# Substitutions in a minibinder against a DUF222 domain-containing protein

The target is a DUF222 domain-containing protein from Actinomycetota, possibly a single domain of it: MEAPQHMRALERANLVRLARAELKRAIARGDMEASEVVADCPWETESMTISELLTSQRRWGRTRARKFLMPLSLNENKQLGTLTSRQRRLLATELATRSTSRETLAV

The starting design is a 73-residue minibinder: SPREARRLAKHQRKLLSLREVFMEHLRQKQGELAAGGDPVLLREQISFAKELIQRVDERLAATATAMAEEAAQ

The target site is mostly helical. It combines nonpolar residues (M7, L15, A19, L23, M32, W43) with many acidic ones (E11, E22, D31, E36, D40, E44, E103) and a few arginines. All structures here are computed, and each outcome reflects a prediction about the interface, not a measured affinity. Each candidate is compared with the working design, the best binder up to that point.

## 1. R59→W

Binder R59 lies in helix 2, with unknown contacts because the starting design has no reliable pose. Tryptophan is predicted to weaken binding. The candidate also lacks a dependable pose, so contacts cannot explain the loss.

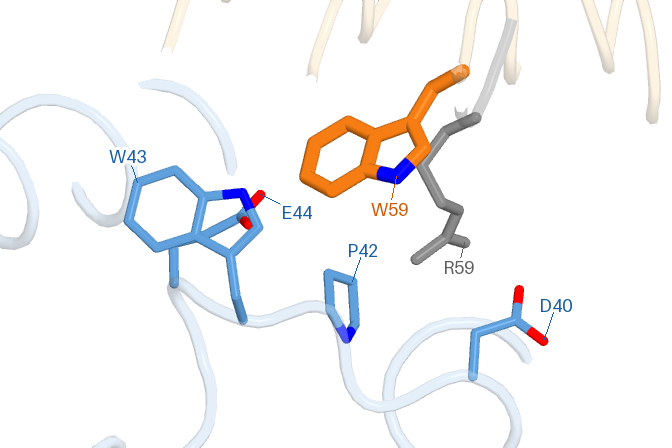
R59→W near target D40, W43 and E44, with the old side chain gray, the new one orange and target residues blue. These views use one predicted model apiece and draw its polar contacts as dashes; the text goes by what most predictions agree on, which may be fewer bonds.

## 2. V40→I

This substitution adds a carbon to binder V40 in helix 2, whose partners are likewise undefined. Predicted binding is about unchanged, and valine stays. The isoleucine only grazes target E2, probably too lightly to matter.

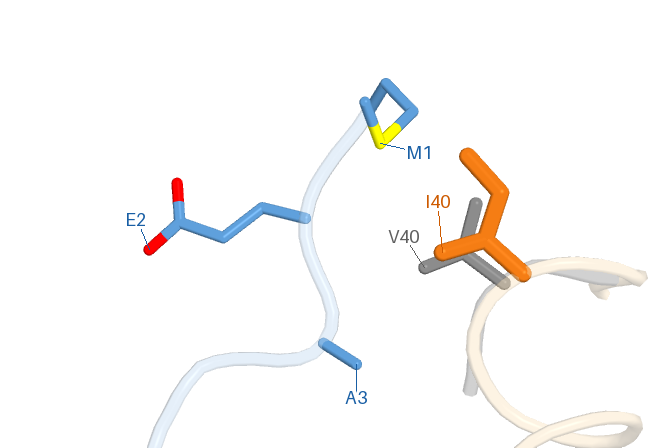
V40→I beside target M1, E2 and A3.

## 3. F48→N

A small polar amide replaces binder F48, a helix 2 aromatic with no assignable contacts. The candidate is predicted to bind worse. Loss of nonpolar surface may be responsible, but the pose is too uncertain to tell.

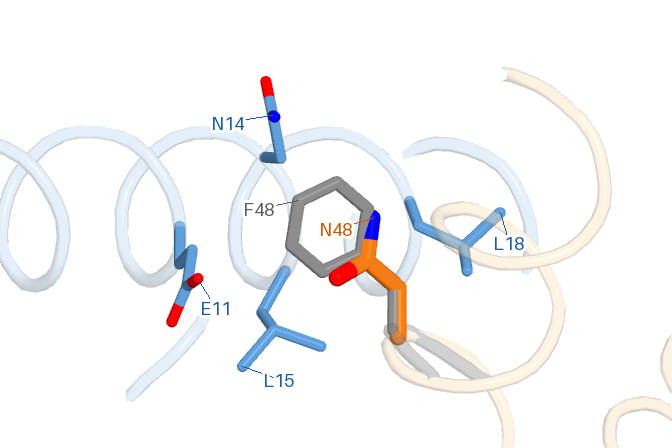
F48→N near target E11, N14 and L15, with the old binder laid onto the new pose.

## 4. H25→S/V40→R

Binder H25 in helix 1 shrinks while V40 gains a charge, and neither has established partners. The result is a predicted loss. Without a trustworthy model of the complex, it cannot be traced to a contact or to either substitution.

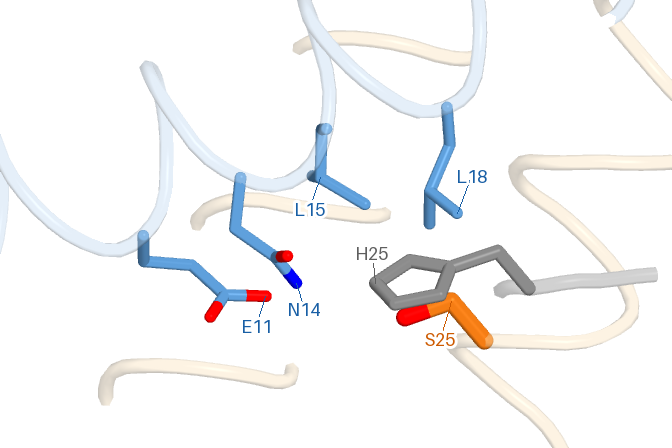
H25→S near target E11, N14 and L15.

## 5. L52→I

Binder L52 in helix 2, also without defined contacts, becomes its β-branched isomer. Predicted binding stays much the same, so leucine is retained. I52 rests against target L15 and W43, a nonpolar patch that plausibly accepts either isomer.

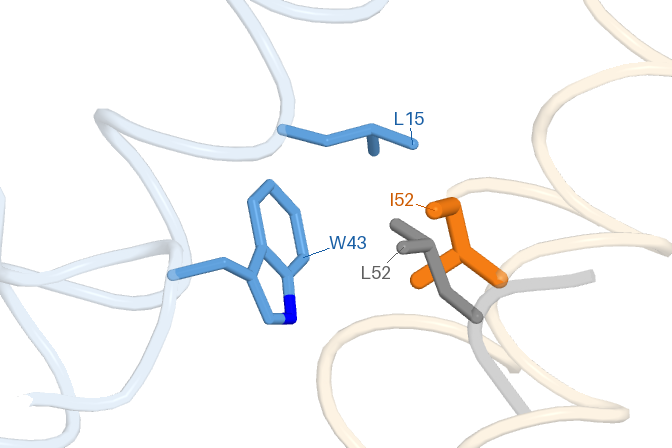
L52→I beside target L15 and W43.

## 6. K10→G

Glycine removes the side chain of binder K10 in helix 1, whose contacts are unknown. This is predicted to strengthen binding greatly, and the candidate becomes the working design. The complex now has a defined pose, with G10 just brushing target D31. Although lysine would complement that aspartate in charge, the helix may pass too close to the target loop to fit a long side chain.

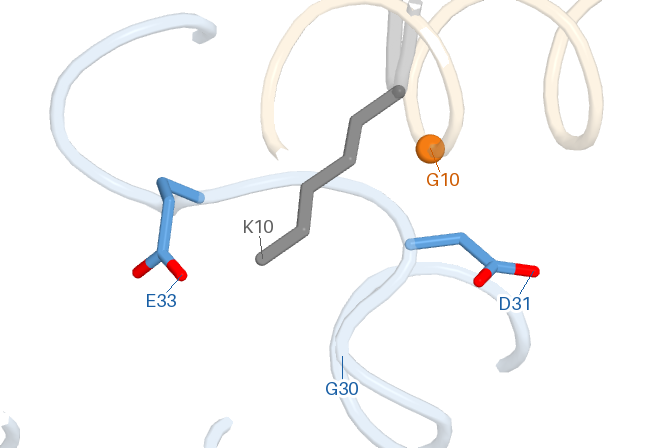
K10→G beside target G30, D31 and E33.

## 7. E44→I

Binder E44 in helix 2 contacts target A3 and R8, hydrogen-bonding to the backbone of the first and forming a salt bridge with the second. Isoleucine leaves predicted binding about level and is not adopted. It packs against target P4, M7 and R8. Binder Q45 gains a hydrogen bond to target E11, while binder F48 and E51 engage target R8. These contacts may offset the lost polar bonds.

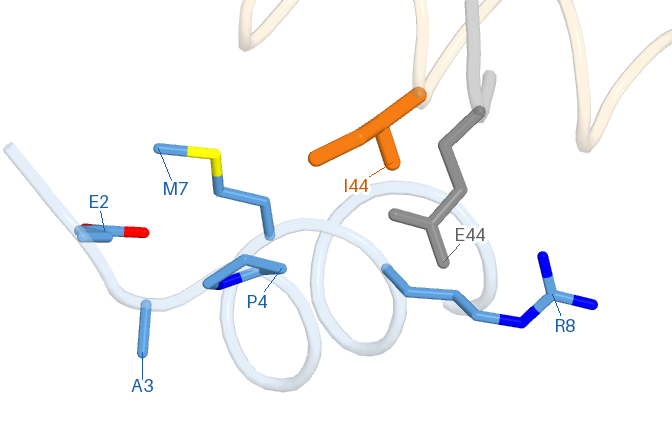
E44→I among target A3, P4, M7 and R8.

## 8. G10→E/V21→L

In helix 1, binder G10 skims target D31, and binder V21 lies against target L18 and E22. Enlarging both brings a large predicted loss, and no reliable pose remains. Glutamate could crowd and repel target D31, consistent with a need for space at position 10, but the leucine may also contribute.

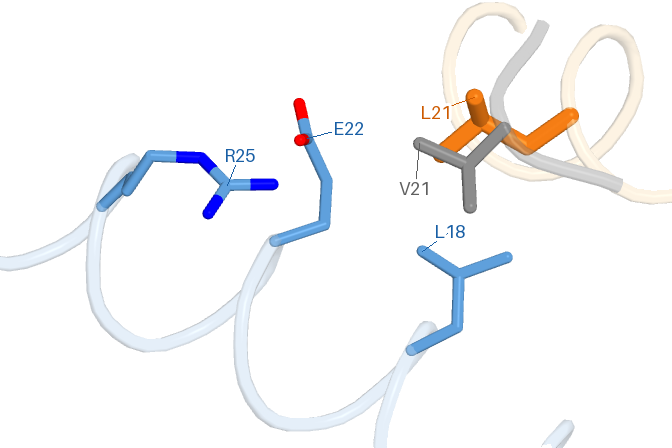
V21→L near target L18, E22 and R25.

## 9. H11→K/K29→R

Binder H11 contacts target M32 and shares a backbone hydrogen bond with target D31. Binder K29, also in helix 1, scarcely reaches target E11. The pair is predicted to stabilize the complex and is carried forward. Binder K11 keeps the M32 contact and forms a salt bridge with target D40, binder R29 forms another with target E11, and binder K14 now meets target L23. Better charge pairing probably outweighs the lost backbone bond, though neither substitution is tested alone.

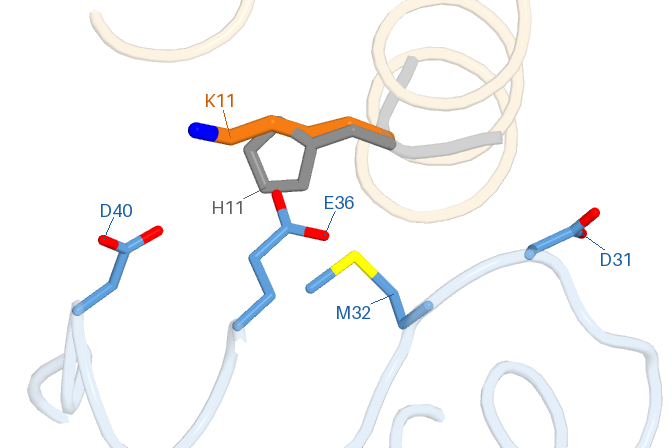
H11→K among target D31, M32, E36 and D40.

## 10. R3→P/A49→L

Binder R3 in helix 1 forms a salt bridge with target E103, and binder A49 in helix 2 lightly touches target L15. Predicted binding is sharply reduced, and the candidate cannot be placed with confidence. Proline may disturb the helix or leucine may crowd the interface, but the effects cannot be separated.

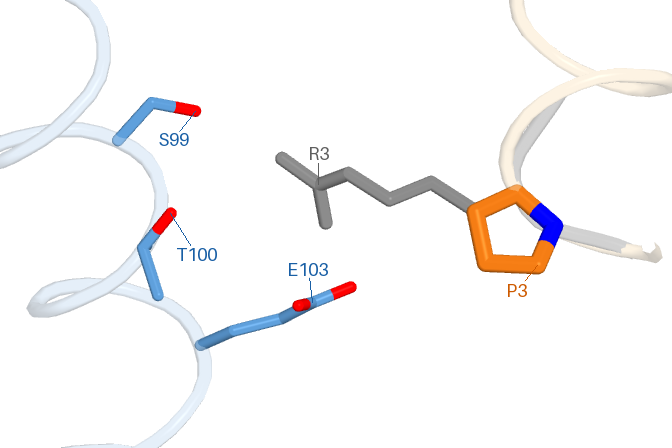
R3→P near target S99, T100 and E103, with the candidate laid onto the earlier design's pose.

## 11. K11→Y

Binder K11 lies against target M32 and pairs with target D40. With tyrosine, the candidate is predicted to bind far worse. The M32 contact survives, but the salt bridge disappears. Binder V21, R29 and E44 also lose contacts, although binder L18 gains one with target E22. A bulky neutral ring appears both to forfeit the charge pair and to shift the wider interface.

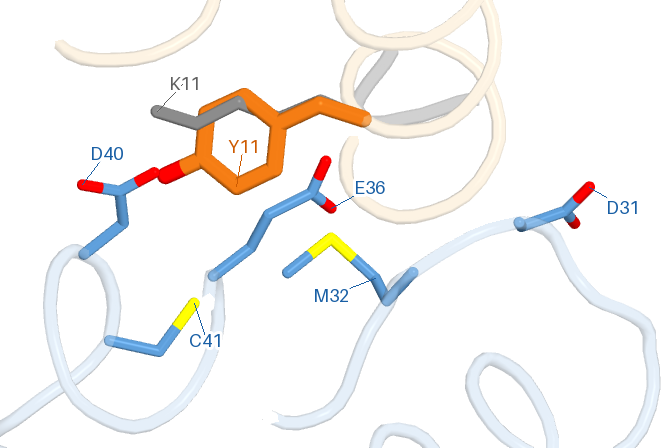
K11→Y among target M32, E36 and D40.

## 12. K14→Y

Binder K14 in helix 1 touches target L23, A26 and M32 and forms a salt bridge with target E44. Tyrosine gives a predicted gain and enters the working design. It keeps that packing, adds target E22 and hydrogen-bonds to target E44, while binder K11 gains a salt bridge with target E36. The ring likely fills this partly nonpolar surface better, with its hydroxyl preserving a polar link.

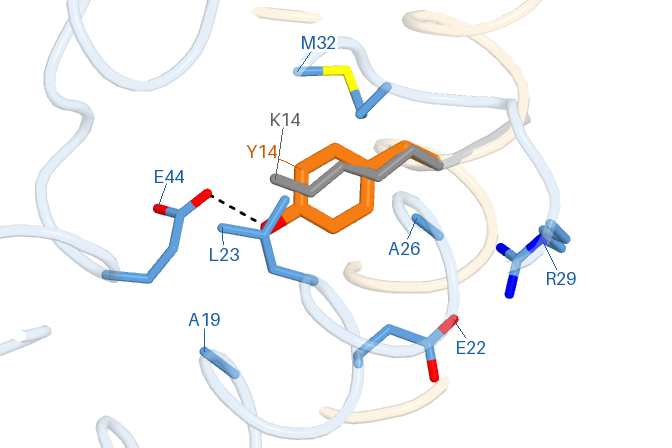
K14→Y among target E22, L23, A26, M32 and E44.

## 13. R13→K

Binder R13 in helix 1 rests on target D31 and forms a salt bridge with it. Predicted binding is essentially unchanged, so arginine stays. Lysine keeps the packing without the bridge, and binder S17 loses its hydrogen bond to target R29. These bonds may add little, or new packing between binder E44 and target R8 may compensate.

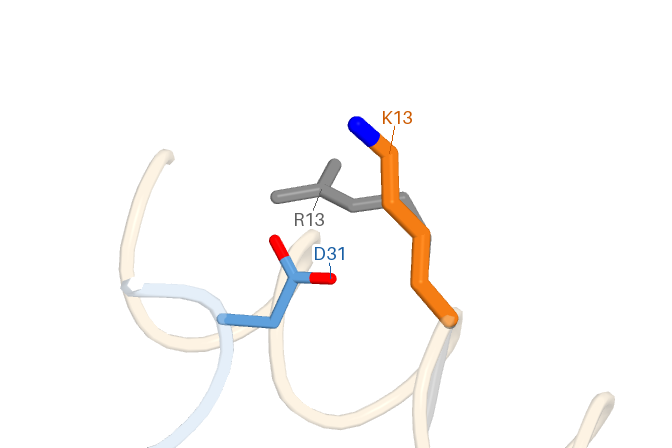
R13→K beside target D31.

## 14. E44→S

In the working design, binder E44 touches target E2 and A3, bonds to the A3 backbone and pairs with target R8. Serine is predicted to bind about equally well and is not kept. It makes only glancing contact with A3 and R8, suggesting that the glutamate's bonds bring little net benefit.

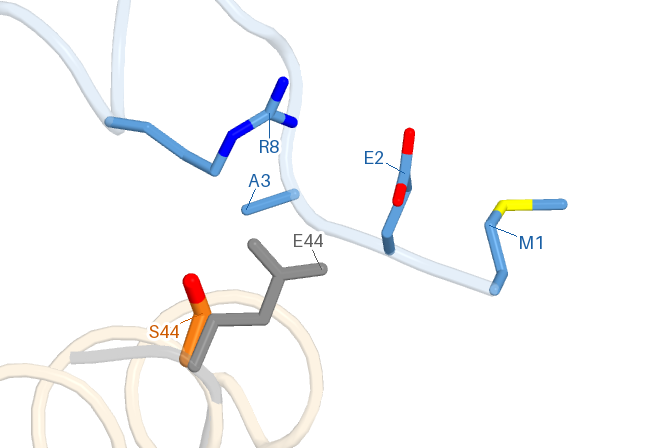
E44→S near target E2, A3 and R8.

## 15. R3→S/Q45→K

Binder R3 pairs with target E103, while binder Q45 in helix 2 lies against target E11. There is no clear predicted gain or loss, and the working design stands. Binder S3 has no stable partner, and K45 still touches target E11, which loses its bridge to binder R29. Binder F22 gains contact with target W43, possibly offsetting the lost charge pairs.

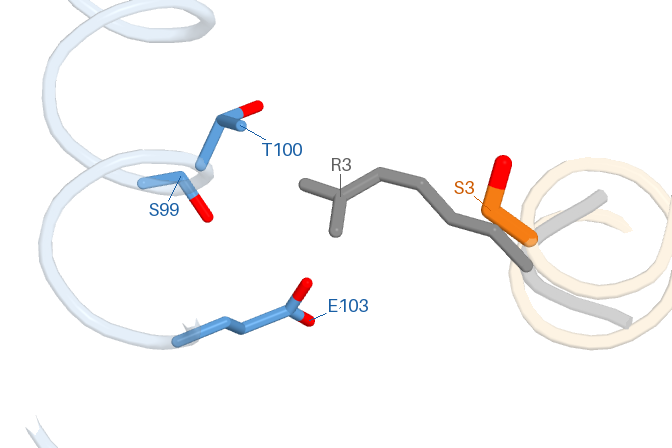
R3→S near target S99, T100 and E103.

## 16. L18→F/E44→D

Binder L18 in helix 1 sits against target A19, and binder E44 engages target E2, A3 and R8. Together the substitutions are predicted to destabilize the complex. F18 touches target A19 and E44, while D44 keeps the R8 bridge but loses the backbone bond. Since binder position 44 tolerates isoleucine and serine, the larger ring is the likelier cause, though it is not isolated.

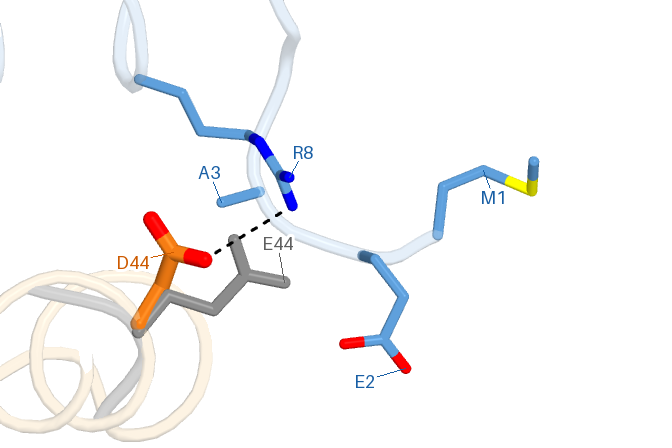
E44→D near target E2, A3 and R8.

## 17. V21→Y

Binder V21 contacts target E22. Tyrosine here is predicted to weaken binding. It adds packing with target L18 and a hydrogen bond to target R25, and binder K11 gains a backbone bond to target D31. However, binder S17 loses its bond to target R29. The contacts do not readily explain the loss, although the ring's bulk may displace helix 1.

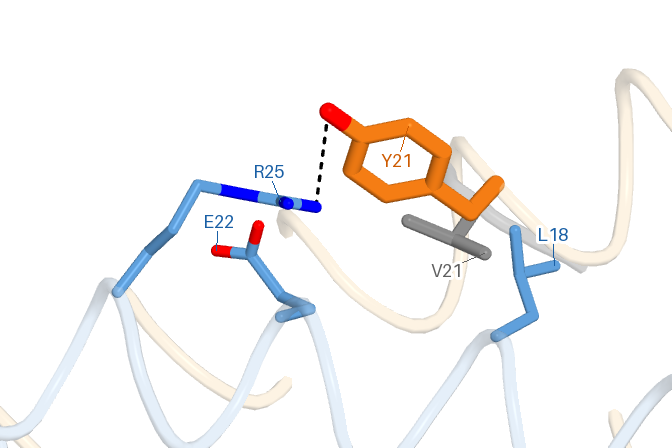
V21→Y beside target L18, E22 and R25.

## 18. R7→N

Binder R7 in helix 1 lies along target E36 in a salt bridge. Asparagine makes little difference to predicted binding and is not adopted. It only brushes target D31, E33 and E36, while binder F22 picks up target W43. The bridge may be dispensable because binder K11 also pairs with target E36.

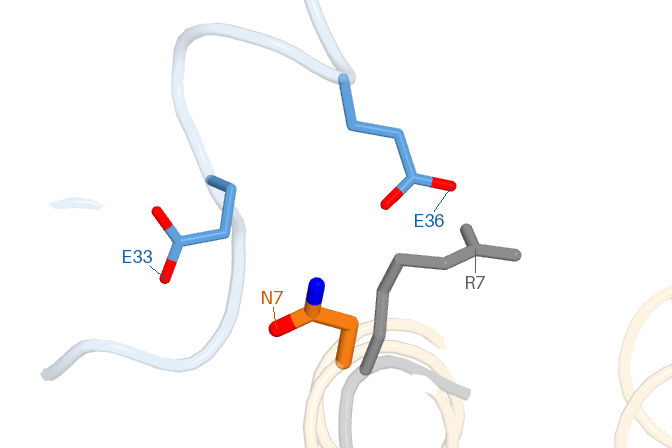
R7→N near target E33 and E36.

## The final design and what the target favors

Candidate 12 is the best overall. It carries K10→G/H11→K/K14→Y/K29→R and is predicted to bind far better than the start, with a confidently modelled interface.

Its sequence is: SPREARRLAGKQRYLLSLREVFMEHLRQRQGELAAGGDPVLLREQISFAKELIQRVDERLAATATAMAEEAAQ

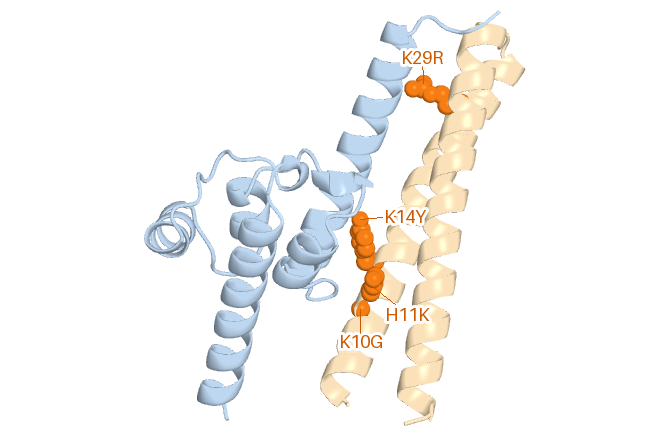
The final complex, with the target pale blue, the binder pale orange and side chains that differ from the start as orange spheres.

The predictions favor three features in binder helix 1: glycine at 10 beside the target D31 loop, lysine at 11 facing target E36 and D40, and tyrosine at 14 over target L23, A26 and M32. Arginine at binder position 29 complements target E11, although its separate value is uncertain. Binder F22, F48 and L52 surround target L15, suggesting that these positions should stay nonpolar, and modest aliphatic side chains appear to suit binder positions 18 and 21.

The salt bridges from binder positions 3, 7, 13 and 44 can each be lost with little predicted change. The predictions argue against long side chains at 10, tyrosine at 11 or 21, asparagine at 48, and tryptophan at 59, where arginine pairs with target E44 in the final model. Proline at 3, phenylalanine at 18, serine at 25, arginine at 40, aspartate at 44 and leucine at 49 are less certain liabilities, since each appears only alongside another substitution.